Designing a nanobody against a Cro/Cl family transcriptional regulator

The chemical problem at this site is that small apolar patches sit among hydroxyl groups and charges of both signs. A binder has to cover the former without leaving the latter buried and unpaired. The surface is mostly helical and belongs to a Cro/Cl family transcriptional regulator from Gammaproteobacteria. Every structure here, and every gain, loss or tie, is computed rather than measured.

Target sequence: MHTLLTRFGTKSAIAAALGITPEGVSNAFRRGKVPSTWVAKLKQQGLSQSELAELPLTDEGRAIVSAFTGQL

Starting nanobody: EVQLLESGGGEVQPGGSLRLSCAASGFTISDDIMSWYRQAPGKQREWVSVILPGGRTRYAESVKGRFTISRDNAKNTLYLQMSSLRAEDTAVYYCAKLNEDSDSADEDDNYYWGQGTLVTVKP

Predicted complex (target, then binder):
């Protein structure tokens, strides 16, 4: 979760950048887990492959990140 | 309205094969992240496989090399080809569409789910 605060500055900035609710951001920080719905949005915001890989992702979220690059 | 309808489940012997189908309506499956999940009795639902809009696929380690996710865009249908089936593959299998507009803390609420299809691998 620290990567997101470093990149965006505040939880409010994350919510605005990703087009999600402030409650959704607060819930992800409380759980310490990045929802699968955020992964493509964060890539579109310019997070690198290594930044995405550092996030506390779900099993599917990790698979999606690995599929942005590499083999079929 | 997004709808997902799984079919193709049944009983099979160890080492056998099945192909699951998921007929989708209300959206174009090639535009979205599509997944298969499964839930064994007494266990939490677990991710099995994903296919991205570009066609790239990924698999849970437990099924890699045995299961293949694919789609037929003309039929708007997702598939899971299962081979070398084992007793531990016994579960209800679910087709899932990631709902990119969802931001629920309950990750299950971030997907559209089908009703599930039961796969039983006989002991």
């Amino acid at each position: 979760m620290h990567t997101l605060l470093t990149r965006f500055g505040t939880k409010s900035a994350i919510a605005a950048a990703l087009g999600i609710t402030p409650e959704g951001v607060s819930n992800a920080f409380r759980r310490g887990k990045v929802p699968s719905t955020w992964v493509a949005k964060l890539k579109q915001q310019g997070l690198s492959q290594s930044e995405l890989a550092e996030l506390p992702l779900t099993d599917e979220g990790r698979a999606i990140v690995s599929a942005f690059t590499g083999q079929l | 309205e997004v709808q997902l309808l799984e079919s193709g489940g049944g009983e099979v012997q160890p080492g056998g094969s099945l192909r699951l189908s998921c007929a989708a309506s209300g959206f174009t499956i090639s535009d979205d992240i599509m997944s298969w999940y499964r839930q064994a009795p007494g266990k939490q639902r677990e991710w099995v496989s994903v296919i991205l809009p570009g066609g790239r696929t990924r698999y849970a380690e437990s099924v890699k090399g045995r299961f293949t996710i694919s789609r037929d865009n003309a039929k708007n249908t997702l598939y899971l080809q299962m081979s070398s089936l084992r007793a531990e593959d016994t579960a209800v299998y679910y087709c899932a569409k990631l709902n990119e507009d969802s931001d629920s803390a309950d990750e299950d609420d971030n997907y559209y789910w089908g009703q599930g299809t039961l796969v039983t691998v006989k002991p």

Numbering runs sequentially along each chain, and residues are the binder's unless marked as the target's. Each step mutates the template, meaning the best design so far.

1. S102D, D103E, A105D and E107D alter CDR3, where the original residues hydrogen-bond to target Thr37, Thr21, Arg31 and Ser36, respectively. The variant's predicted grip on the target is looser than before, so the template stays. Asp107 gains a salt bridge to target Arg31, but those hydrogen bonds go and Asp105 lies near target Glu23. Lost bonds and charge repulsion probably outweigh the gain.

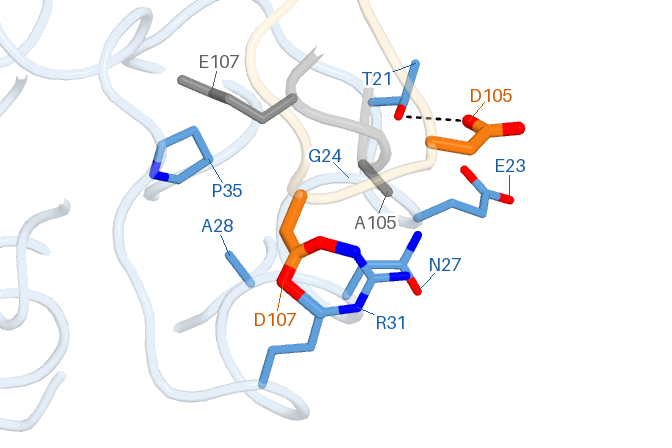
A105D and E107D near target Glu23, Asn27 and Arg31, with the old binder laid onto the new pose, old side chains gray, new ones orange and target residues blue. In every panel, a dashed line is a polar contact in that particular model; some don't hold up in repeat predictions, and the text doesn't count them.

2. D32H, E100D, A105D and E107D come next. Asp32 has no steady contact, while Glu100, Ala105 and Glu107 hydrogen-bond to target Lys41, Arg31 and Ser36. The modelled complex seems just as tightly bound, and the template is unchanged. Asp105 now pairs with target Arg30 and Arg31, and Asp107 holds target Ser36, but Asp100 loses its backbone bond. The effects may cancel.

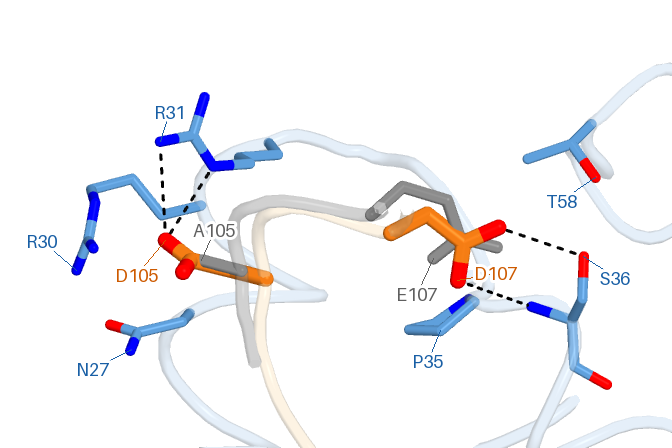
E107D and A105D beside target Arg30, Arg31 and Ser36.

3. R56S, A105D and Y111H span CDR2 and CDR3. Arg56 bonds to the backbone of target Ala67 and Gly70, Ala105 rests against target Asn27, and Tyr111 bonds to target Ser36 and Glu60. With these applied, predicted binding is enhanced, and this becomes the template. Ser56 touches target Gln71, His111 keeps the bond to target Glu60, and Asp105 forms a salt bridge with target Arg31. That charge pair plausibly helps, though earlier combinations containing A105D bring no gain.

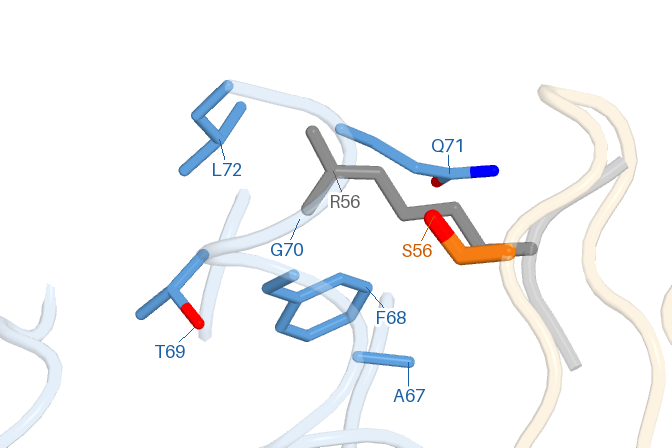
R56S beside the target stretch from Ala67 to Leu72.

4. L52N, R58L and D103I replace a leucine lying against target Ala67 and Phe68, an arginine bonded to target Ser66, and an aspartate bonded to target Thr21. The computed grip is far looser, and the mutations are dropped. No reliable binding geometry emerges, so I can only infer that reversing the polar or apolar character of these contacts is costly.

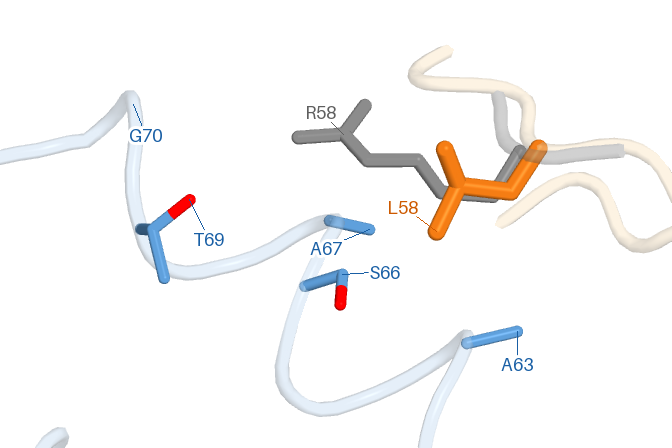
R58L with target Ala63, Ser66 and Ala67.

5. S35D, R58M and E107D change residues that hydrogen-bond to target Glu60, Ser66 and Ser36, respectively. The complex seems just as tightly bound in the prediction, so the template stands. Met58 lies against target Ala63 and Ser66, perhaps standing in for arginine's long aliphatic stem. However, the hydrogen bonds vanish and both aspartates sit near target Glu60, so the contacts do not explain the tie.

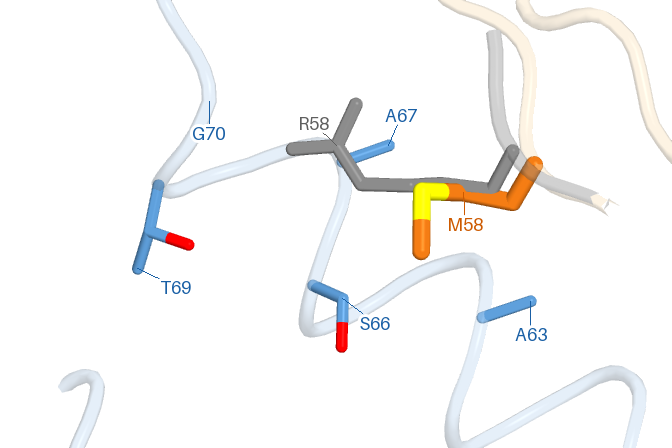
R58M alongside target Ala63, Ser66 and Ala67.

6. S56F and S104I enlarge two serines, one touching target Gln71 and the other grazing target Pro35. Binding is predicted to be maintained, and neither mutation is kept. Phe56 still meets target Gln71, and Ile104 only brushes target Thr37. The added hydrophobic surface apparently finds little to cover.

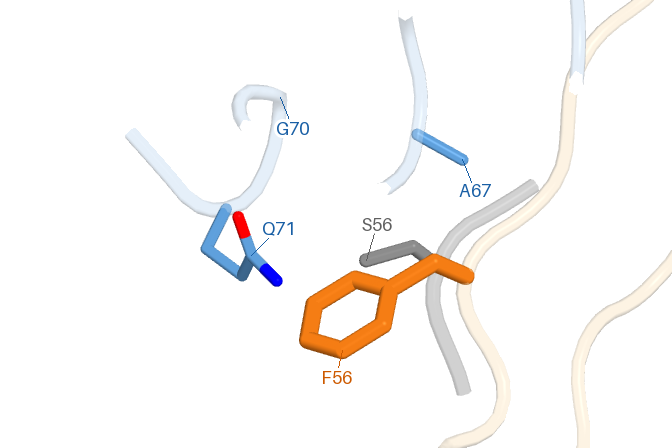
S56F near target Ala67, Gly70 and Gln71.

7. R58L, E100D and H111N affect Arg58's bonds to target Ser66, Glu100's backbone bond to target Lys41, and His111's bond to target Glu60. The expected grip is much looser, and the template stays. The binder cannot be placed with confidence. Leu58 is a suspect because it also appears in step 4, but the shorter Asn111 may contribute.

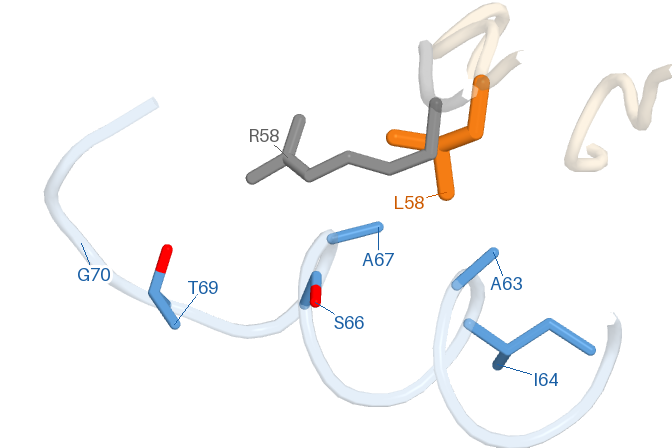
R58L facing target Ala63, Ile64, Ser66 and Ala67.

8. L98N, S104D and H111D all fall in CDR3. Leu98 covers target Ser36 and Thr37, Ser104 grazes target Pro35, and His111 bonds to target Glu60. The modelled complex seems far more loosely bound, and the variant is discarded. The binder shifts: Asn98 bonds to target Ser36, Glu107 loses its bonds there, and neither new aspartate makes steady contact. Offering target Glu60 an acid in place of a hydrogen-bond partner is a likely cost.

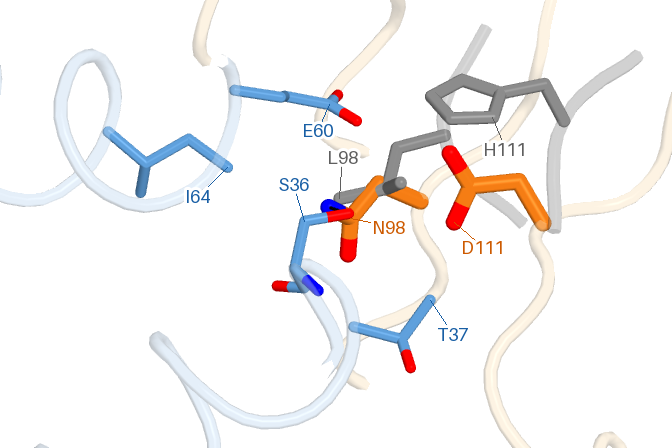
L98N and H111D with target Ser36, Thr37 and Glu60.

9. N99D and D103T move a negative charge along CDR3. Asn99 only skims target Thr37, while Asp103 contacts target Ile20 and bonds to target Thr21. With both applied, computed binding is enhanced, giving a new template. Asp99 remains marginal, and Thr103 rests against target Ile20 and Thr21 without the old hydrogen bonds. A small neutral residue may be cheaper to bury there, but the contacts offer no clear explanation.

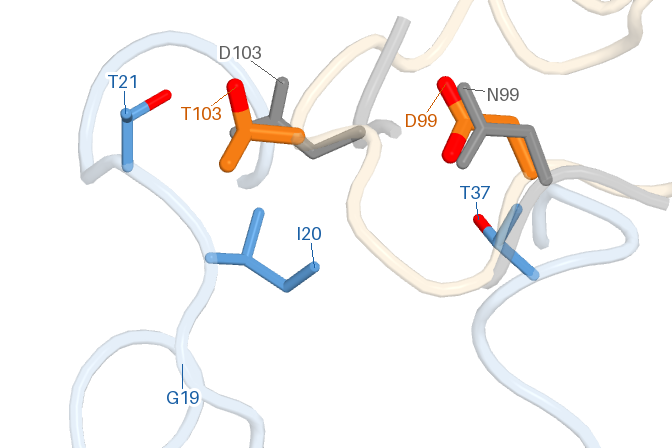
D103T and N99D near target Ile20, Thr21 and Thr37.

10. I29V, D32N, E100L and D109L arrive together. Of the old residues, only Glu100 has a steady contact, from its backbone to target Lys41. The predicted grip is tighter than before, and all four enter the template. Leu100 keeps that bond and adds packing against target Thr37 and Ala40, while the backbones of Ser102 and Thr103 gain bonds to target Lys41 and Thr21. Leucine covering those methyl groups is an attractive explanation, although its effect is not isolated.

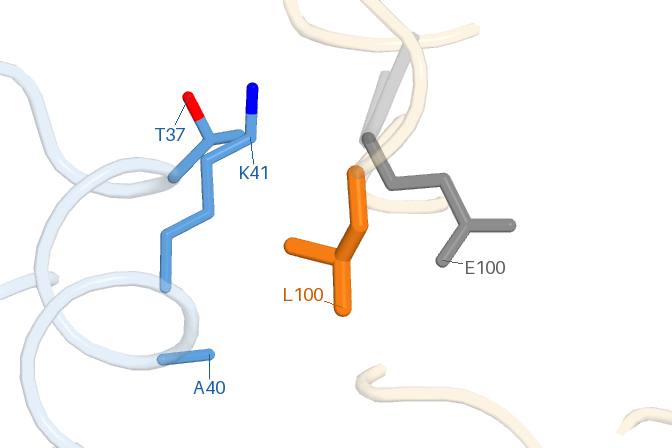
E100L beside target Thr37, Ala40 and Lys41.

11. L52W, S56Y and N110Q each add size. Leu52 sits against target Ala67 and Phe68, Ser56 now grazes target Ala67, and Asn110 bonds to target Thr37. Predicted binding is sharply reduced, so the template holds. There is no dependable model of the contacts, but two large aromatics may crowd CDR2 against the end of the target helix.

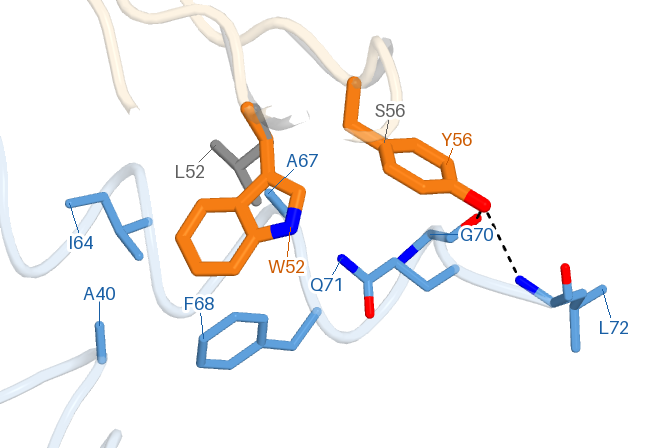
L52W and S56Y around target Ala67, Phe68 and Gln71.

12. R58F, L100G, E107D and N110I replace residues bonded to target Ser66, Lys41, Ser36 and Thr37, in that order. The computed complex seems much more loosely bound, and nothing carries forward. Its geometry is too uncertain to read. Phenylalanine and isoleucine cannot supply side-chain hydrogen bonds, and glycine gives up leucine's packing, so several losses probably add up.

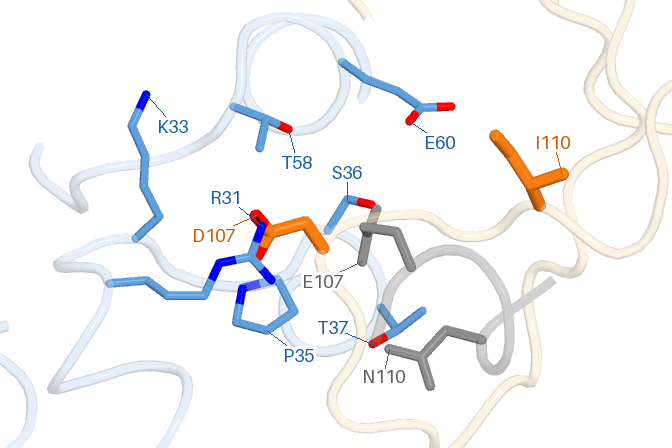
E107D and N110I with target Pro35, Ser36 and Thr37.

13. S35L, V50W, S56M and L98Y involve all three CDRs. Ser35 bonds to target Glu60, Val50 skims target Ala63 and Ile64, Ser56 skims target Ala67, and Leu98 contacts target Thr37 and Glu60. The modelled grip is far looser, leaving the template in place. No trustworthy arrangement is found, possibly because the middle of the interface lacks room for so much bulk.

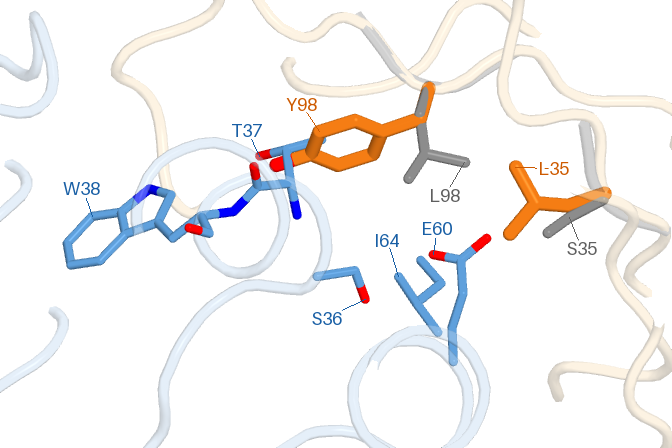
L98Y and S35L near target Thr37, Glu60 and Ile64, with the variant laid onto the earlier design's pose.

14. S56R, L100D, E107D and N110D install charged side chains. Ser56 brushes target Ala67, Leu100 covers target Thr37 and Ala40, and Glu107 and Asn110 bond to target Ser36 and Thr37. Binding is expected to be greatly reduced, and the template stays. Arg56 regains its bonds to the target backbone and Asp110 holds target Thr37, but Asp100 and Asp107 make only glancing contact. These CDR3 losses seem to dominate.

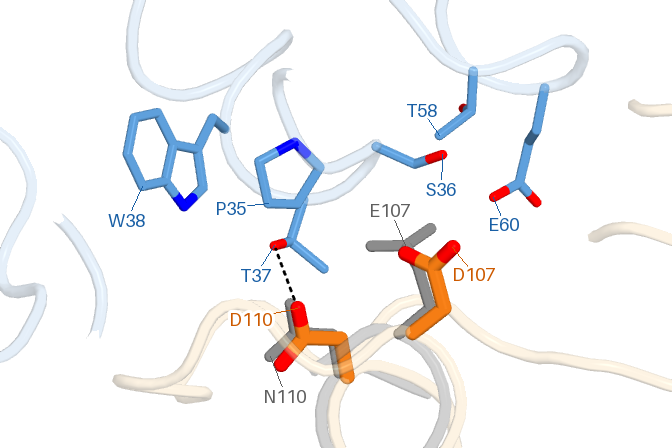
E107D and N110D beside target Ser36, Thr37 and Thr58.

15. L100D, T103D and E107D put aspartates where the template covers target Ala40 and bonds to target Thr21 and Ser36, respectively. The predicted complex seems more loosely bound, so these are dropped. Asp100 keeps the backbone bond to target Lys41 without leucine's packing, Asp103 touches target Thr21 without bonding, and Asp107 lets go of target Ser36. Short acids probably fit this stretch less well than the residues they replace.

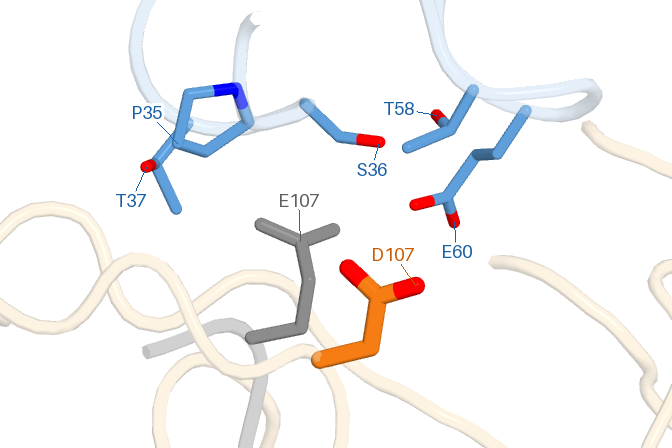
E107D among target Pro35, Ser36, Thr58 and Glu60.

16. S35L, L100M, S102A and N110S leave the charge unchanged. Ser35 bonds to target Glu60, the backbones of Leu100 and Ser102 to target Lys41, and Asn110 to target Thr37. The computed grip is much looser, and the template is retained. Met100 and Ala102 preserve the backbone bonds, but Leu35 presses against target Glu60 and Ser110 hardly reaches target Thr37. Covering a carboxylate while removing its hydroxyl partner is a likely penalty.

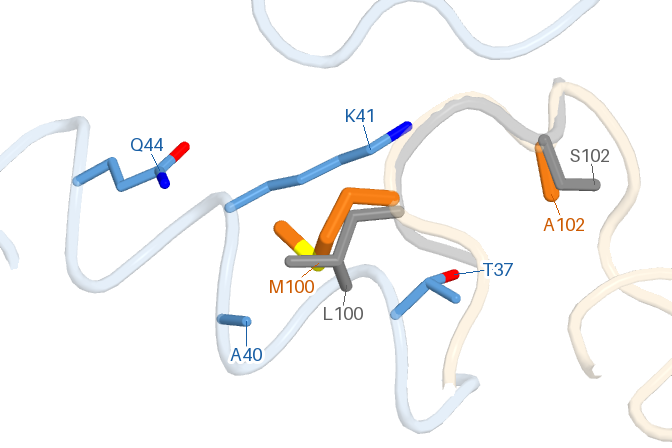
L100M and S102A near target Thr37, Ala40 and Lys41.

17. S102D, T103E, E107D and H111L change the partners of target Lys41, Thr21, Ser36 and Glu60, respectively. With these applied, modelled binding is severely reduced, and none is kept. The binder has no reliable placement. Leucine cannot reproduce histidine's hydrogen bond, and the three acids also appear in step 1, so either factor could matter.

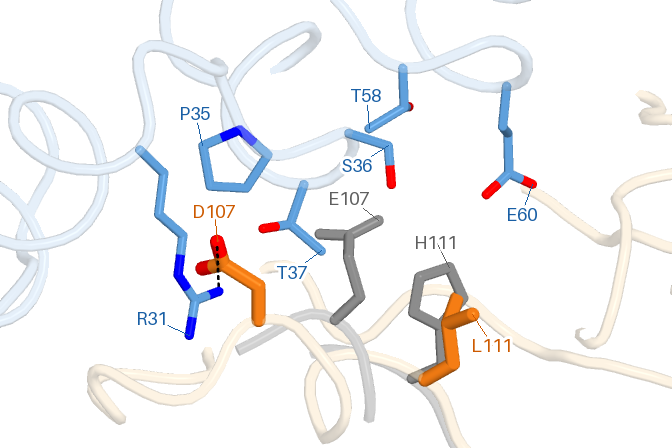
E107D and H111L with target Ser36, Thr58 and Glu60.

18. D105E and E107D exchange the lengths of two acids. Asp105 engages target Asn27 and Arg31, while Glu107 lies against target Pro35 and bonds to target Ser36. The complex seems more loosely bound in the prediction, and the template stays. Glu105 keeps the hydrogen bond and salt bridge, whereas Asp107 loses its bonds and Ser104 loses a backbone bond to target Trp38. Reach at 107 may matter in this template, although the variants in steps 2 and 5 tolerate aspartate.

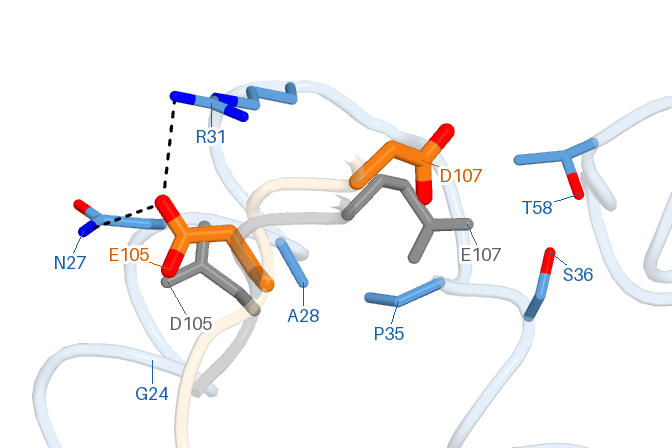
D105E and E107D beside target Asn27, Arg31 and Ser36.

The best design is the template from step 10, predicted to bind far better than the start. It carries I29V, D32N, R56S, N99D, E100L, D103T, A105D, D109L and Y111H.

Final sequence: EVQLLESGGGEVQPGGSLRLSCAASGFTVSDNIMSWYRQAPGKQREWVSVILPGGSTRYAESVKGRFTISRDNAKNTLYLQMSSLRAEDTAVYYCAKLDLDSTSDDEDLNHYWGQGTLVTVKP

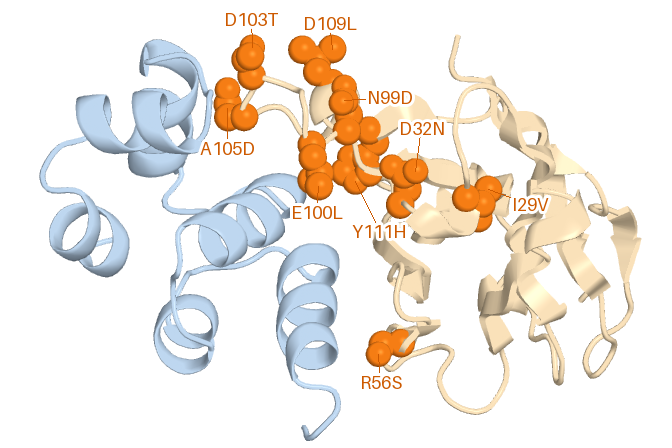
The whole final complex, with the target pale blue, the binder pale orange and side chains that differ from the start as orange spheres.

So what does this target want? No mutation is tested alone, so individual preferences are inferences. The predictions favor hydrogen-bond donors around target Glu60, here Ser35, Tyr37 and His111, with Trp47 and Leu98 packed alongside. Further along that helix, they favor moderately sized hydrophobes, with Ile33 on target Ile64 and Leu52 on target Ala67 and Phe68. Position 58 appears to suit a long, flexible side chain such as arginine or methionine.

In CDR3, they favor leucine at 100 over target Thr37 and Ala40, a small neutral residue at 103, and aspartate at 105 opposite target Arg31. Glu107 and Asn110 supply hydrogen bonds to target Ser36 and Thr37. The combinations they disfavor add bulk at 35, 50, 52 or 98, put leucine or phenylalanine at 58, place leucine, asparagine or aspartate at 111, or add CDR3 acids that have no positive partner on the target.